# Editing a nanobody against a RanBP2-type domain protein

The target is a RanBP2-type domain-containing protein from Halobacteriales.

Target sequence: MSVRLTTDGSSPADARRVVIDADDPTARWRWRCPNRHCDWEPTNNHVWCATCASLHGVDPEYWELVDTKTGERVPWGSIELR

Starting nanobody: QVQLVESGGGSVQAGGSLRLSCAASGNIDSIDIFGWFRQAPGKEREGVAALIQEDGIGYYADSVKGRFTVSLDNAKNTVYLQMNSLKPEDTALYYCAADEIGYGGYSSGPDDLKYWGQGTQVTVSA

Here is the predicted structure of the unmutated complex.
């Protein structure tokens, strides 16, 4: 049995752990891509914004989401989808 | 400092259409997002559609995609929810809501917007 290393204490997740309910469609109205679009999807280790992908000259790949209640950007590594 | 007043609710048979209106007044230039929510008896309130004021782009719950369209008339400061192909399960009290970006201090749930209307009833009979 491996001891579970609690990197939680040393990562942004401990100070800024964010759980987003993927079953609640309004979660994306609060947590948005950096251009404030709601139509983002998780990929391997980051997020992809479908709305940005449809816009000319906009890079749709991000490693963070914006919390529109605070205006803060939250690294994808601090976010857990459930 | 923002007031929202819904109208346009009513009774309709399945397959019919209704258009809801949400008239906004006050300091509406500070609004980031308008949202439509609904609550059926005995159920939790759920988000239906949202419109981002800056670019006018609408987003929808899966249950209404392709049937509902949200839009904004800037000249009238009014947000619309066009509801087509209505089903009995769309029966609910519909609320307009709105929020400003960057204002901490919202309490509670992830979908708790700052401004709310009083609601308008939509009833869809089979």
């Amino acid at each position: 049995m491996s001891v579970r290393l609690t990197t939680d204490g040393s990562s942004p997740a401990d100070a800024r752990r964010v759980v987003i309910d993927a079953d609640d469609p309004t979660a994306r109205w609060r947590w948005r891509c950096p251009n404030r679009h709601c139509d983002w999807e998780p990929t391997n280790n980051h997020v992809w914004c479908a709305t940005c992908a449809s816009l000319h000259g906009v890079d749709p790949e991000y490693w963070e989401l914006v919390d529109t209640k605070t205006g803060e950007r939250v690294p994808w590594g601090s976010i857990e989808l459930r | 400092q923002v007031q929202l007043v819904e109208s346009g609710g009513g009774s309709v048979q399945a397959g019919g259409s209704l258009r809801l209106s949400c008239a906004a007044s006050g300091n509406i230039d500070s609004i980031d997002i308008f949202g439509w929510f609904r609550q059926a008896p005995g159920k939790e309130r759920e988000g239906v559609a949202a419109l981002i004021q800056e670019d006018g782009i609408g987003y929808y719950a899966d249950s209404v995609k392709g049937r509902f369209t949200v839009s904004l008339d800037n000249a009238k400061n009014t947000v619309y929810l066009q509801m087509n192909s209505l089903k009995p399960e769309d029966t609910a009290l519909y609320y307009c809501a709105a929020d400003e970006i960057g204002y901490g201090g919202y309490s509670s749930g992830p979908d708790d917007l700052k401004y709310w209307g009083q609601g308008t009833q939509v009833t869809v009979s089979a």

All structures here are computed, and the binding effects estimated from them have not been tested in the laboratory.

## Small and aliphatic side chains in CDR3 and CDR1

What happens on editing binder Ile101 to Val (numbering each chain sequentially)?

Prediction: The variant is expected to bind about as well as its parent, the best design so far. In CDR3, isoleucine rests against target Arg36 and Thr68, whereas the shorter valine only grazes Arg36. A new salt bridge between binder Asp32 and target Arg36 may offset the lost packing. The starting design remains the parent.

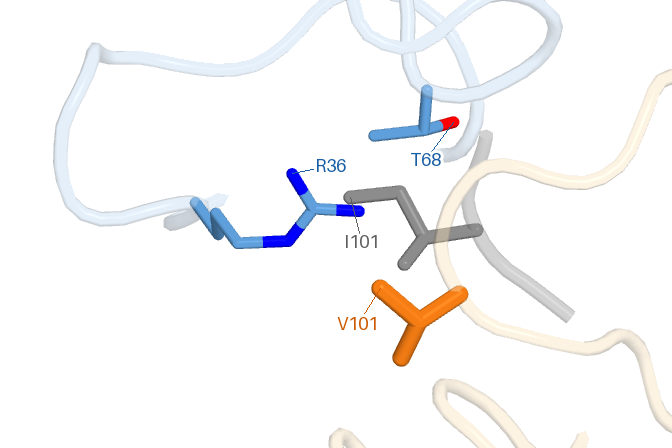
Ile101 to Val, with the old side chain in gray, the new one in orange, and target Arg36 and Thr68 in blue. Dashes in these pictures mark polar contacts in a single prediction; some don't hold up in repeat predictions, and the text doesn't count them.

How does the binder respond to Gly35 to Ser in CDR1?

Prediction: No real change in binding is expected, and glycine stays. Both residues just brush target Trp29. Elsewhere, binder Glu54 gains a salt bridge to target Arg36, binder Phe37 loses its packing against Trp29, and binder Tyr59 trades its hydrogen bond with target Thr51 for one with the Cys38 backbone.

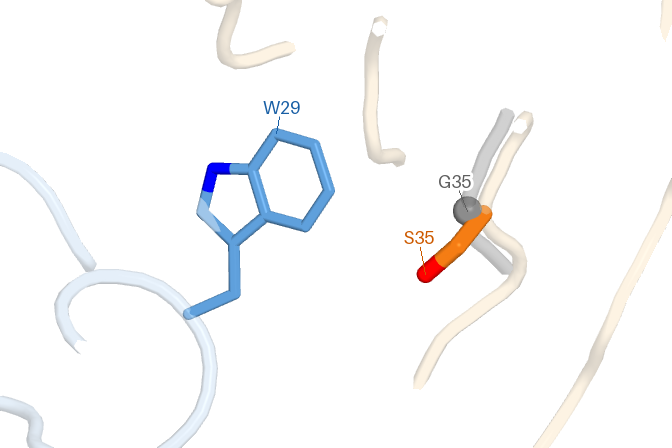
Gly35 to Ser, beside target Trp29.

What does Gly104 to Ala do in the binder's CDR3?

Prediction: An equally strong binder is expected, so the edit is set aside. Like glycine, alanine makes only glancing contact with target Lys69, suggesting that the added methyl finds little to rest on.

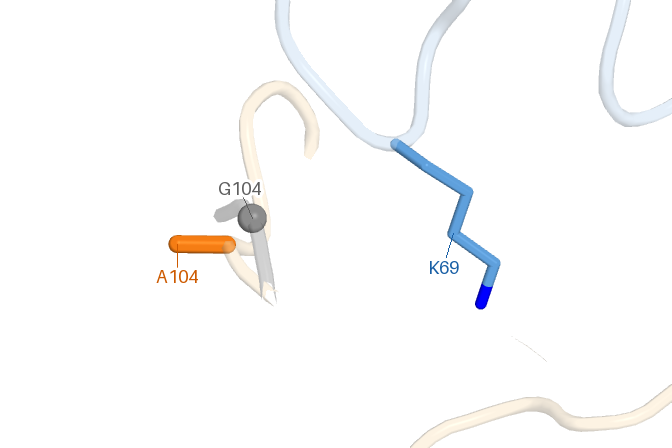
Gly104 to Ala, near target Lys69.

## The contacts with target His37 and Thr68

What follows from editing binder Asp55 to Ser in CDR2?

Prediction: This variant is expected to be a much weaker binder and is dropped. Aspartate hydrogen-bonds to target His37, while with serine the nanobody cannot be placed reliably on the target. A short, neutral hydroxyl may lack the reach or charge needed here.

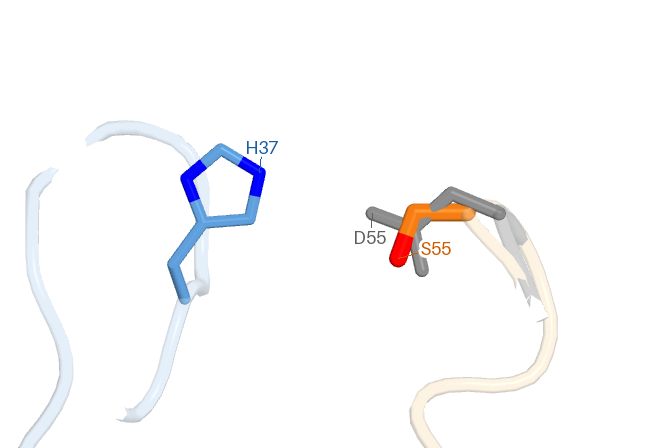
Asp55 to Ser, laid onto the parent's pose beside target His37.

How does Gly102 to Pro play out in the binder's CDR3?

Prediction: A far weaker binder is expected, and glycine is kept. The parent has a backbone-to-backbone hydrogen bond from this position to target Thr68; the variant has no dependable binding arrangement. Proline lacks an amide hydrogen and restricts backbone angles, either of which could disrupt that pairing.

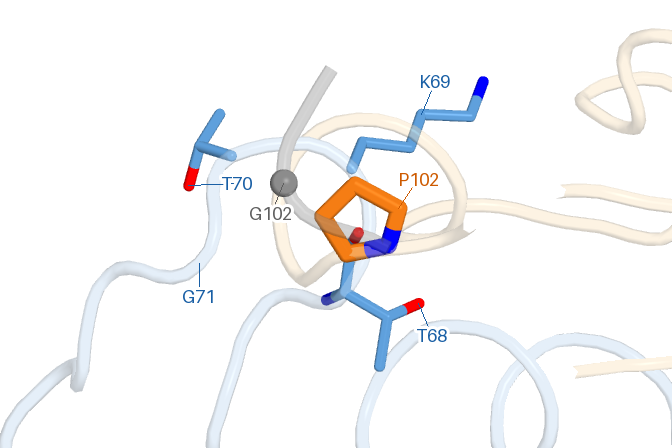
Gly102 to Pro, overlaid on the parent's pose with target Thr68, Lys69, Thr70 and Gly71.

What about binder Asp55 to Asn?

Prediction: The result is expected to be a much weaker binder, so aspartate stays. No trustworthy complex emerges to show whether the bond to target His37 survives. Asparagine is about the size of aspartate and can still hydrogen-bond, so together with serine it points to the negative charge as the likely requirement.

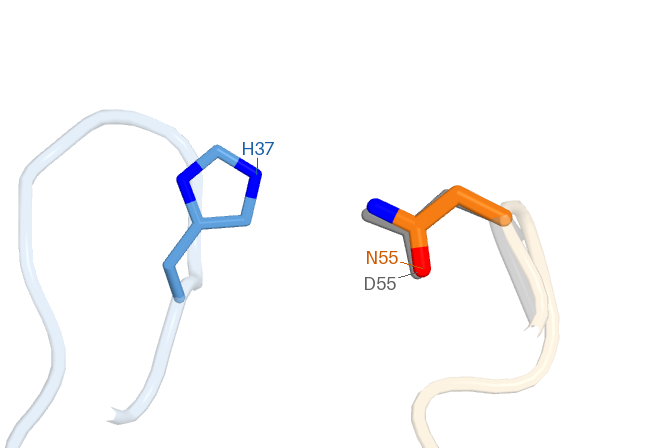
Asp55 to Asn, superimposed on the parent's pose next to target His37.

## Along CDR3

Does editing binder Tyr106 to Ile make a difference?

Prediction: Binding is expected to stay about level, and the parent is unchanged. Neither side chain holds a consistent contact with the target in this comparison, which may be why removing the ring matters little.

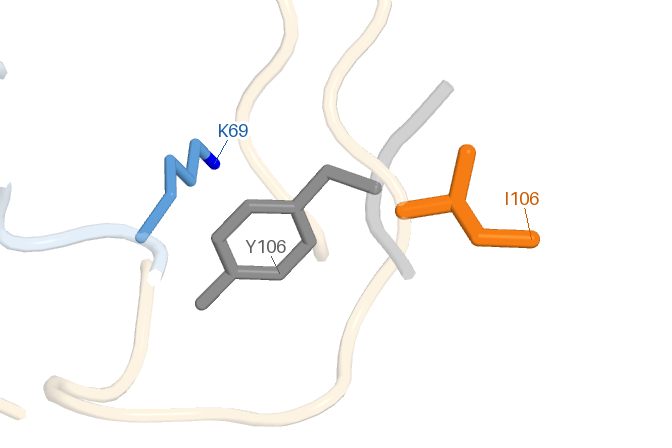
Tyr106 to Ile, shown with target Lys69.

What comes of binder Ile101 to Leu?

Prediction: The variant is expected to be a stronger binder and becomes the parent. Leucine lies against target Arg36 and Thr68, just as isoleucine does, and neighboring binder Gly102 gains a backbone-to-backbone hydrogen bond with target Gly71. Isoleucine and valine both branch next to the backbone. Leucine branches one carbon farther out, which may let the loop settle while preserving the packing.

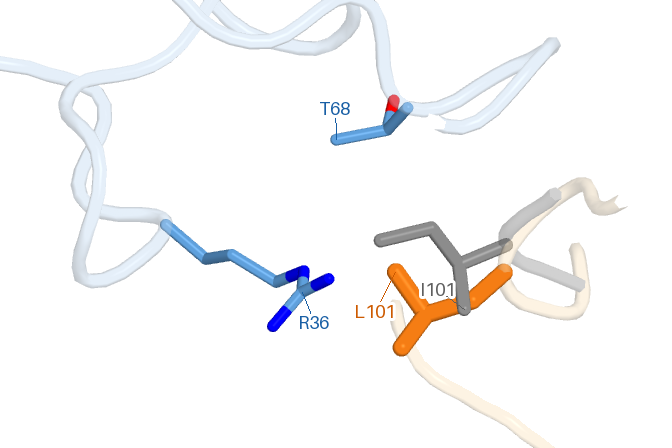
Ile101 to Leu, with target Arg36 and Thr68.

What is the effect of binder Ser108 to Asp?

Prediction: It is expected to bind much like the parent and is not carried forward. Serine skims target Lys69, while aspartate finds no lasting partner. Binder Tyr103 picks up a backbone-to-backbone hydrogen bond with Lys69, without an evident net benefit.

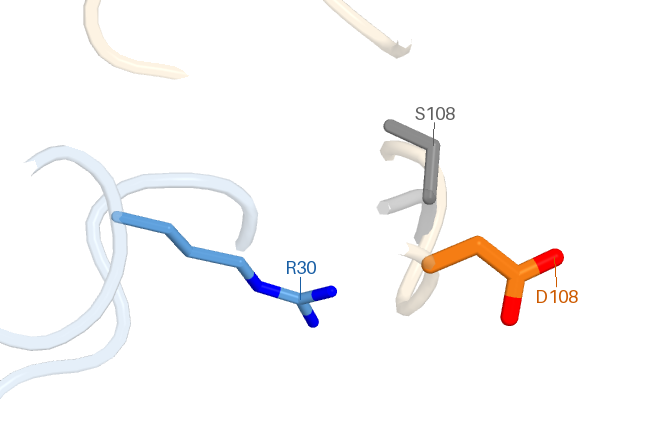
Ser108 to Asp, with the parent laid onto the variant's pose near target Arg30.

## Facing the target from Thr26 to Arg32

How does the binder fare with Asp32 to His in CDR1?

Prediction: A much weaker binder is expected, and the edit is discarded. Aspartate forms a salt bridge with target Arg32, whereas the histidine variant has no convincing placement. A bulkier ring with no negative charge is probably a poor partner for arginine.

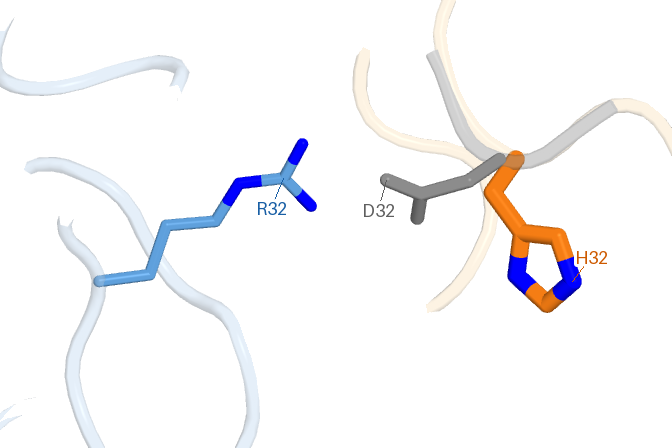
Asp32 to His, laid onto the parent's pose opposite target Arg32.

What happens with binder Gly35 to Lys?

Prediction: Lysine is expected to make this a far weaker binder, so glycine remains. Glycine lightly touches target Trp29, and with lysine the complex becomes uncertain. Since serine is tolerated, the likely problem is fitting a long, charged side chain where binder Ile33, Phe37 and Ala50 gather around the tryptophan.

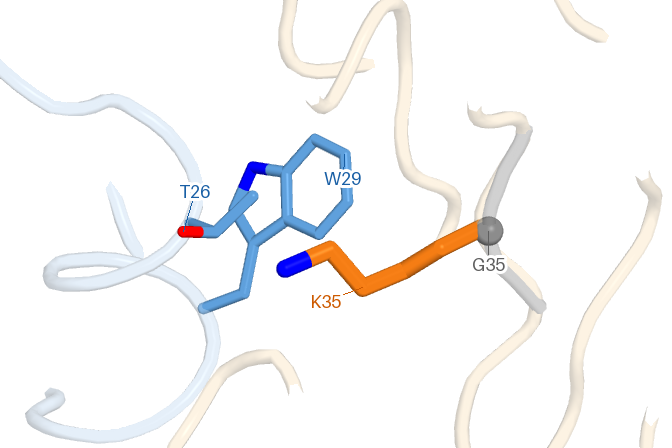
Gly35 to Lys, overlaid on the parent's pose with target Thr26 and Trp29.

Back in CDR3, what does binder Ser108 to Pro do?

Prediction: The variant is expected to be a much weaker binder and is left behind. It cannot be positioned with confidence, and serine's faint contact with target Lys69 does not explain so large a loss. Because aspartate is tolerated, proline's constraint on the loop backbone is a plausible cause.

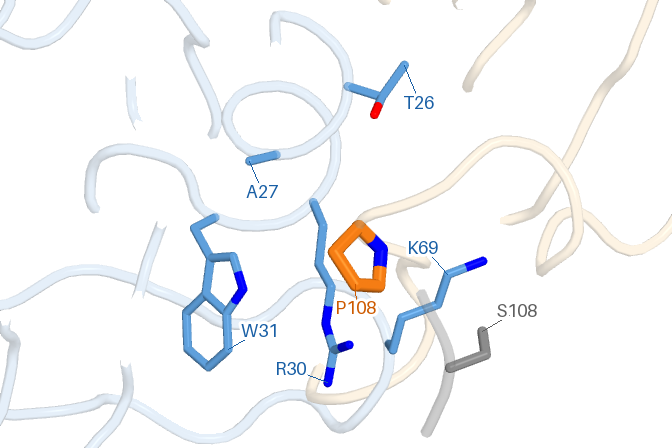
Ser108 to Pro, placed on the parent's pose with target Thr26, Ala27, Arg30, Trp31 and Lys69.

How does binder Asp111 to Gly, also in CDR3, compare with the parent?

Prediction: A stronger binder is expected, and this edit joins Leu101 in the new parent. Aspartate has no persistent target contact, and glycine only brushes target Thr26. The larger changes center on target Lys69, which gains hydrogen bonds with the backbones of binder Tyr103 and Gly105 and packing from binder Ser108. The bond between binder Gly102 and target Gly71 is lost. Added flexibility or the removal of a charge may help the loop close around Lys69.

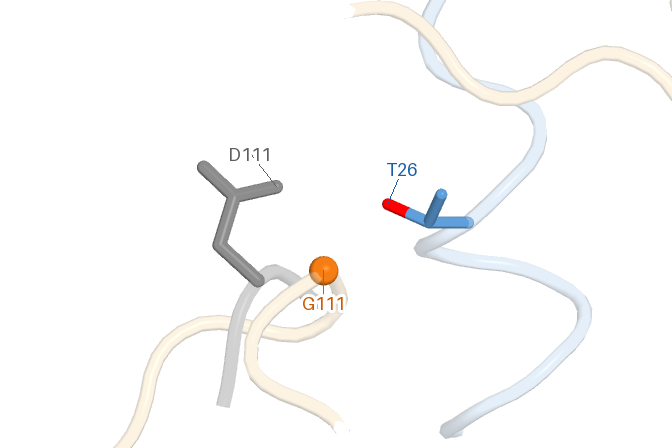
Asp111 to Gly, near target Thr26.

## Where CDR2 and CDR1 meet the target

What results from editing binder Tyr59 to Asn in CDR2?

Prediction: This is expected to be a much weaker binder, so tyrosine is retained. Tyrosine lies across target His37, Cys38 and Asp39 and hydrogen-bonds to Thr51. Asparagine instead meets target Pro25 as the nanobody shifts. Binder Phe37 loses target Thr26 and Trp29, and binder Ala50 also leaves Trp29. New contacts from binder Asp32 to Trp29 and binder Ile33 to Thr26 apparently cannot compensate, suggesting that the ring anchors the orientation.

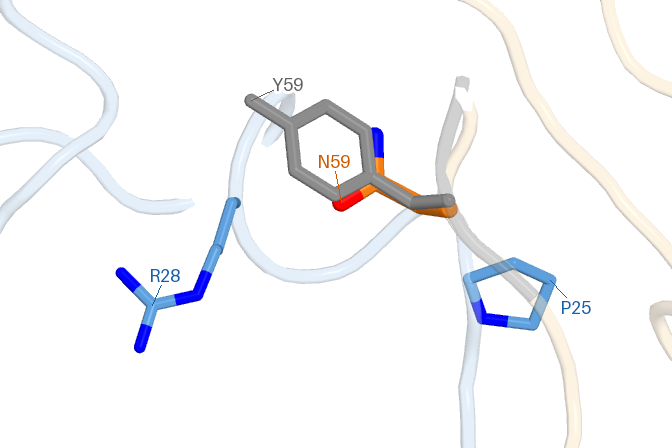
Tyr59 to Asn, with the parent laid onto the variant's pose by target Pro25 and Arg28.

What does binder Asp32 to Glu do?

Prediction: A far weaker binder is expected, and aspartate stays. Glutamate keeps the charge used in the salt bridge with target Arg32, yet yields no reliable complex. Taken with the histidine variant, this suggests that the site needs aspartate's short reach and that charge alone is insufficient.

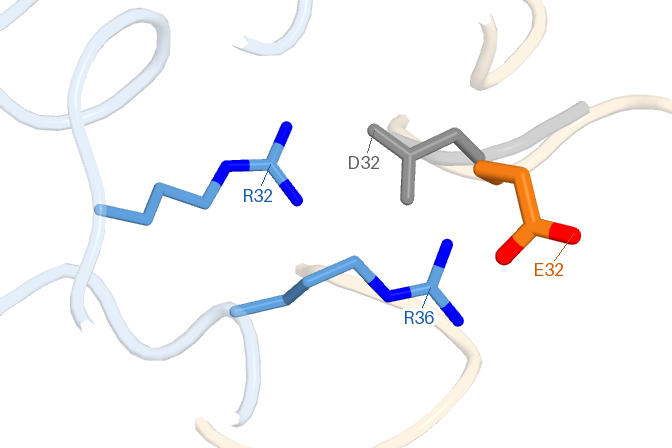
Asp32 to Glu, superimposed on the parent's pose with target Arg32 and Arg36.

How does binder Tyr59 to His turn out?

Prediction: The variant is expected to be a much weaker binder and is not kept. Of tyrosine's target partners, histidine retains only Cys38. Binder Ile52 gains packing against target Arg32 and Cys38, but binder Tyr103, Gly105 and Ser108 lose their contacts with target Lys69. Like asparagine, histidine seems too small to span the patch that tyrosine covers.

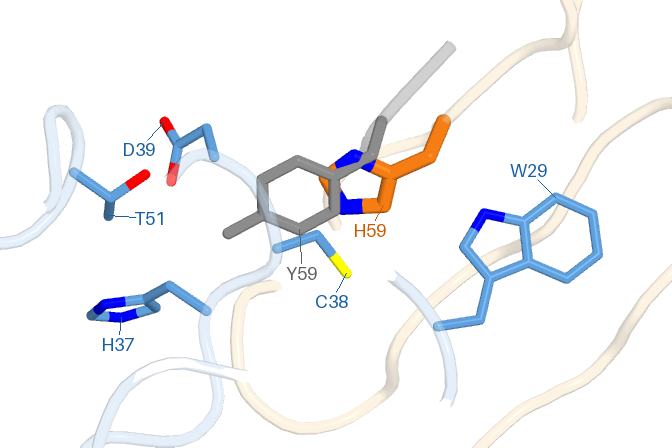
Tyr59 to His, with target Trp29, His37, Cys38, Asp39 and Thr51.

## The whole interface

The best design combines Ile101 to Leu with Asp111 to Gly. It is expected to be a much stronger binder than the starting nanobody, and its interface is modeled with confidence.

Final nanobody: QVQLVESGGGSVQAGGSLRLSCAASGNIDSIDIFGWFRQAPGKEREGVAALIQEDGIGYYADSVKGRFTVSLDNAKNTVYLQMNSLKPEDTALYYCAADELGYGGYSSGPGDLKYWGQGTQVTVSA

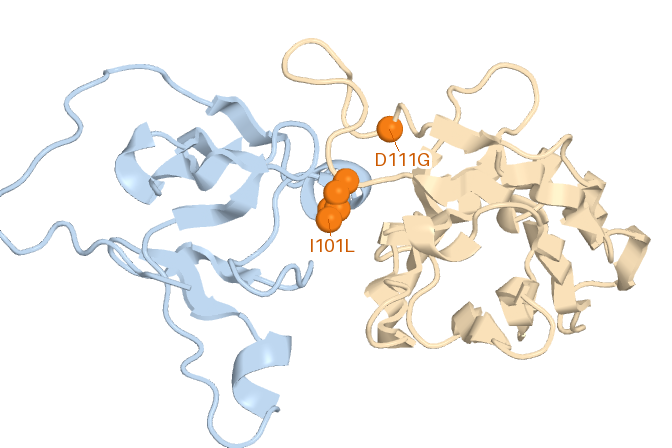
The final complex, with the target in pale blue, the binder in pale orange and the side chains that differ from the start as orange spheres.

The predictions favor a binder with a short acidic side chain at position 32, facing target Arg32, and a large aromatic tyrosine at 59, covering target His37 to Asp39. Binder Ile33, Phe37 and Ala50 supply a nonpolar surface for target Trp29, with a small residue at 35 leaving room. Aspartate is also preferred at binder position 55, although its bond to target His37 is not among the final contacts.

In CDR3, the predictions favor leucine at 101 against target Arg36 and Thr68, glycine at 111, and a backbone free to hydrogen-bond with target Thr68 and Lys69. In the final model, binder Asp99 also forms a salt bridge with Lys69, binder Pro110 rests on target Thr26, Ala27 and Arg30, and binder Tyr106, replaceable in the starting design, lies against target Arg16, Thr70 and Glu72.

The predictions argue against proline at binder positions 102 and 108, a long charged residue at 35, neutral replacements at 55, smaller side chains at 59, and larger ones at 32, even when the charge is preserved.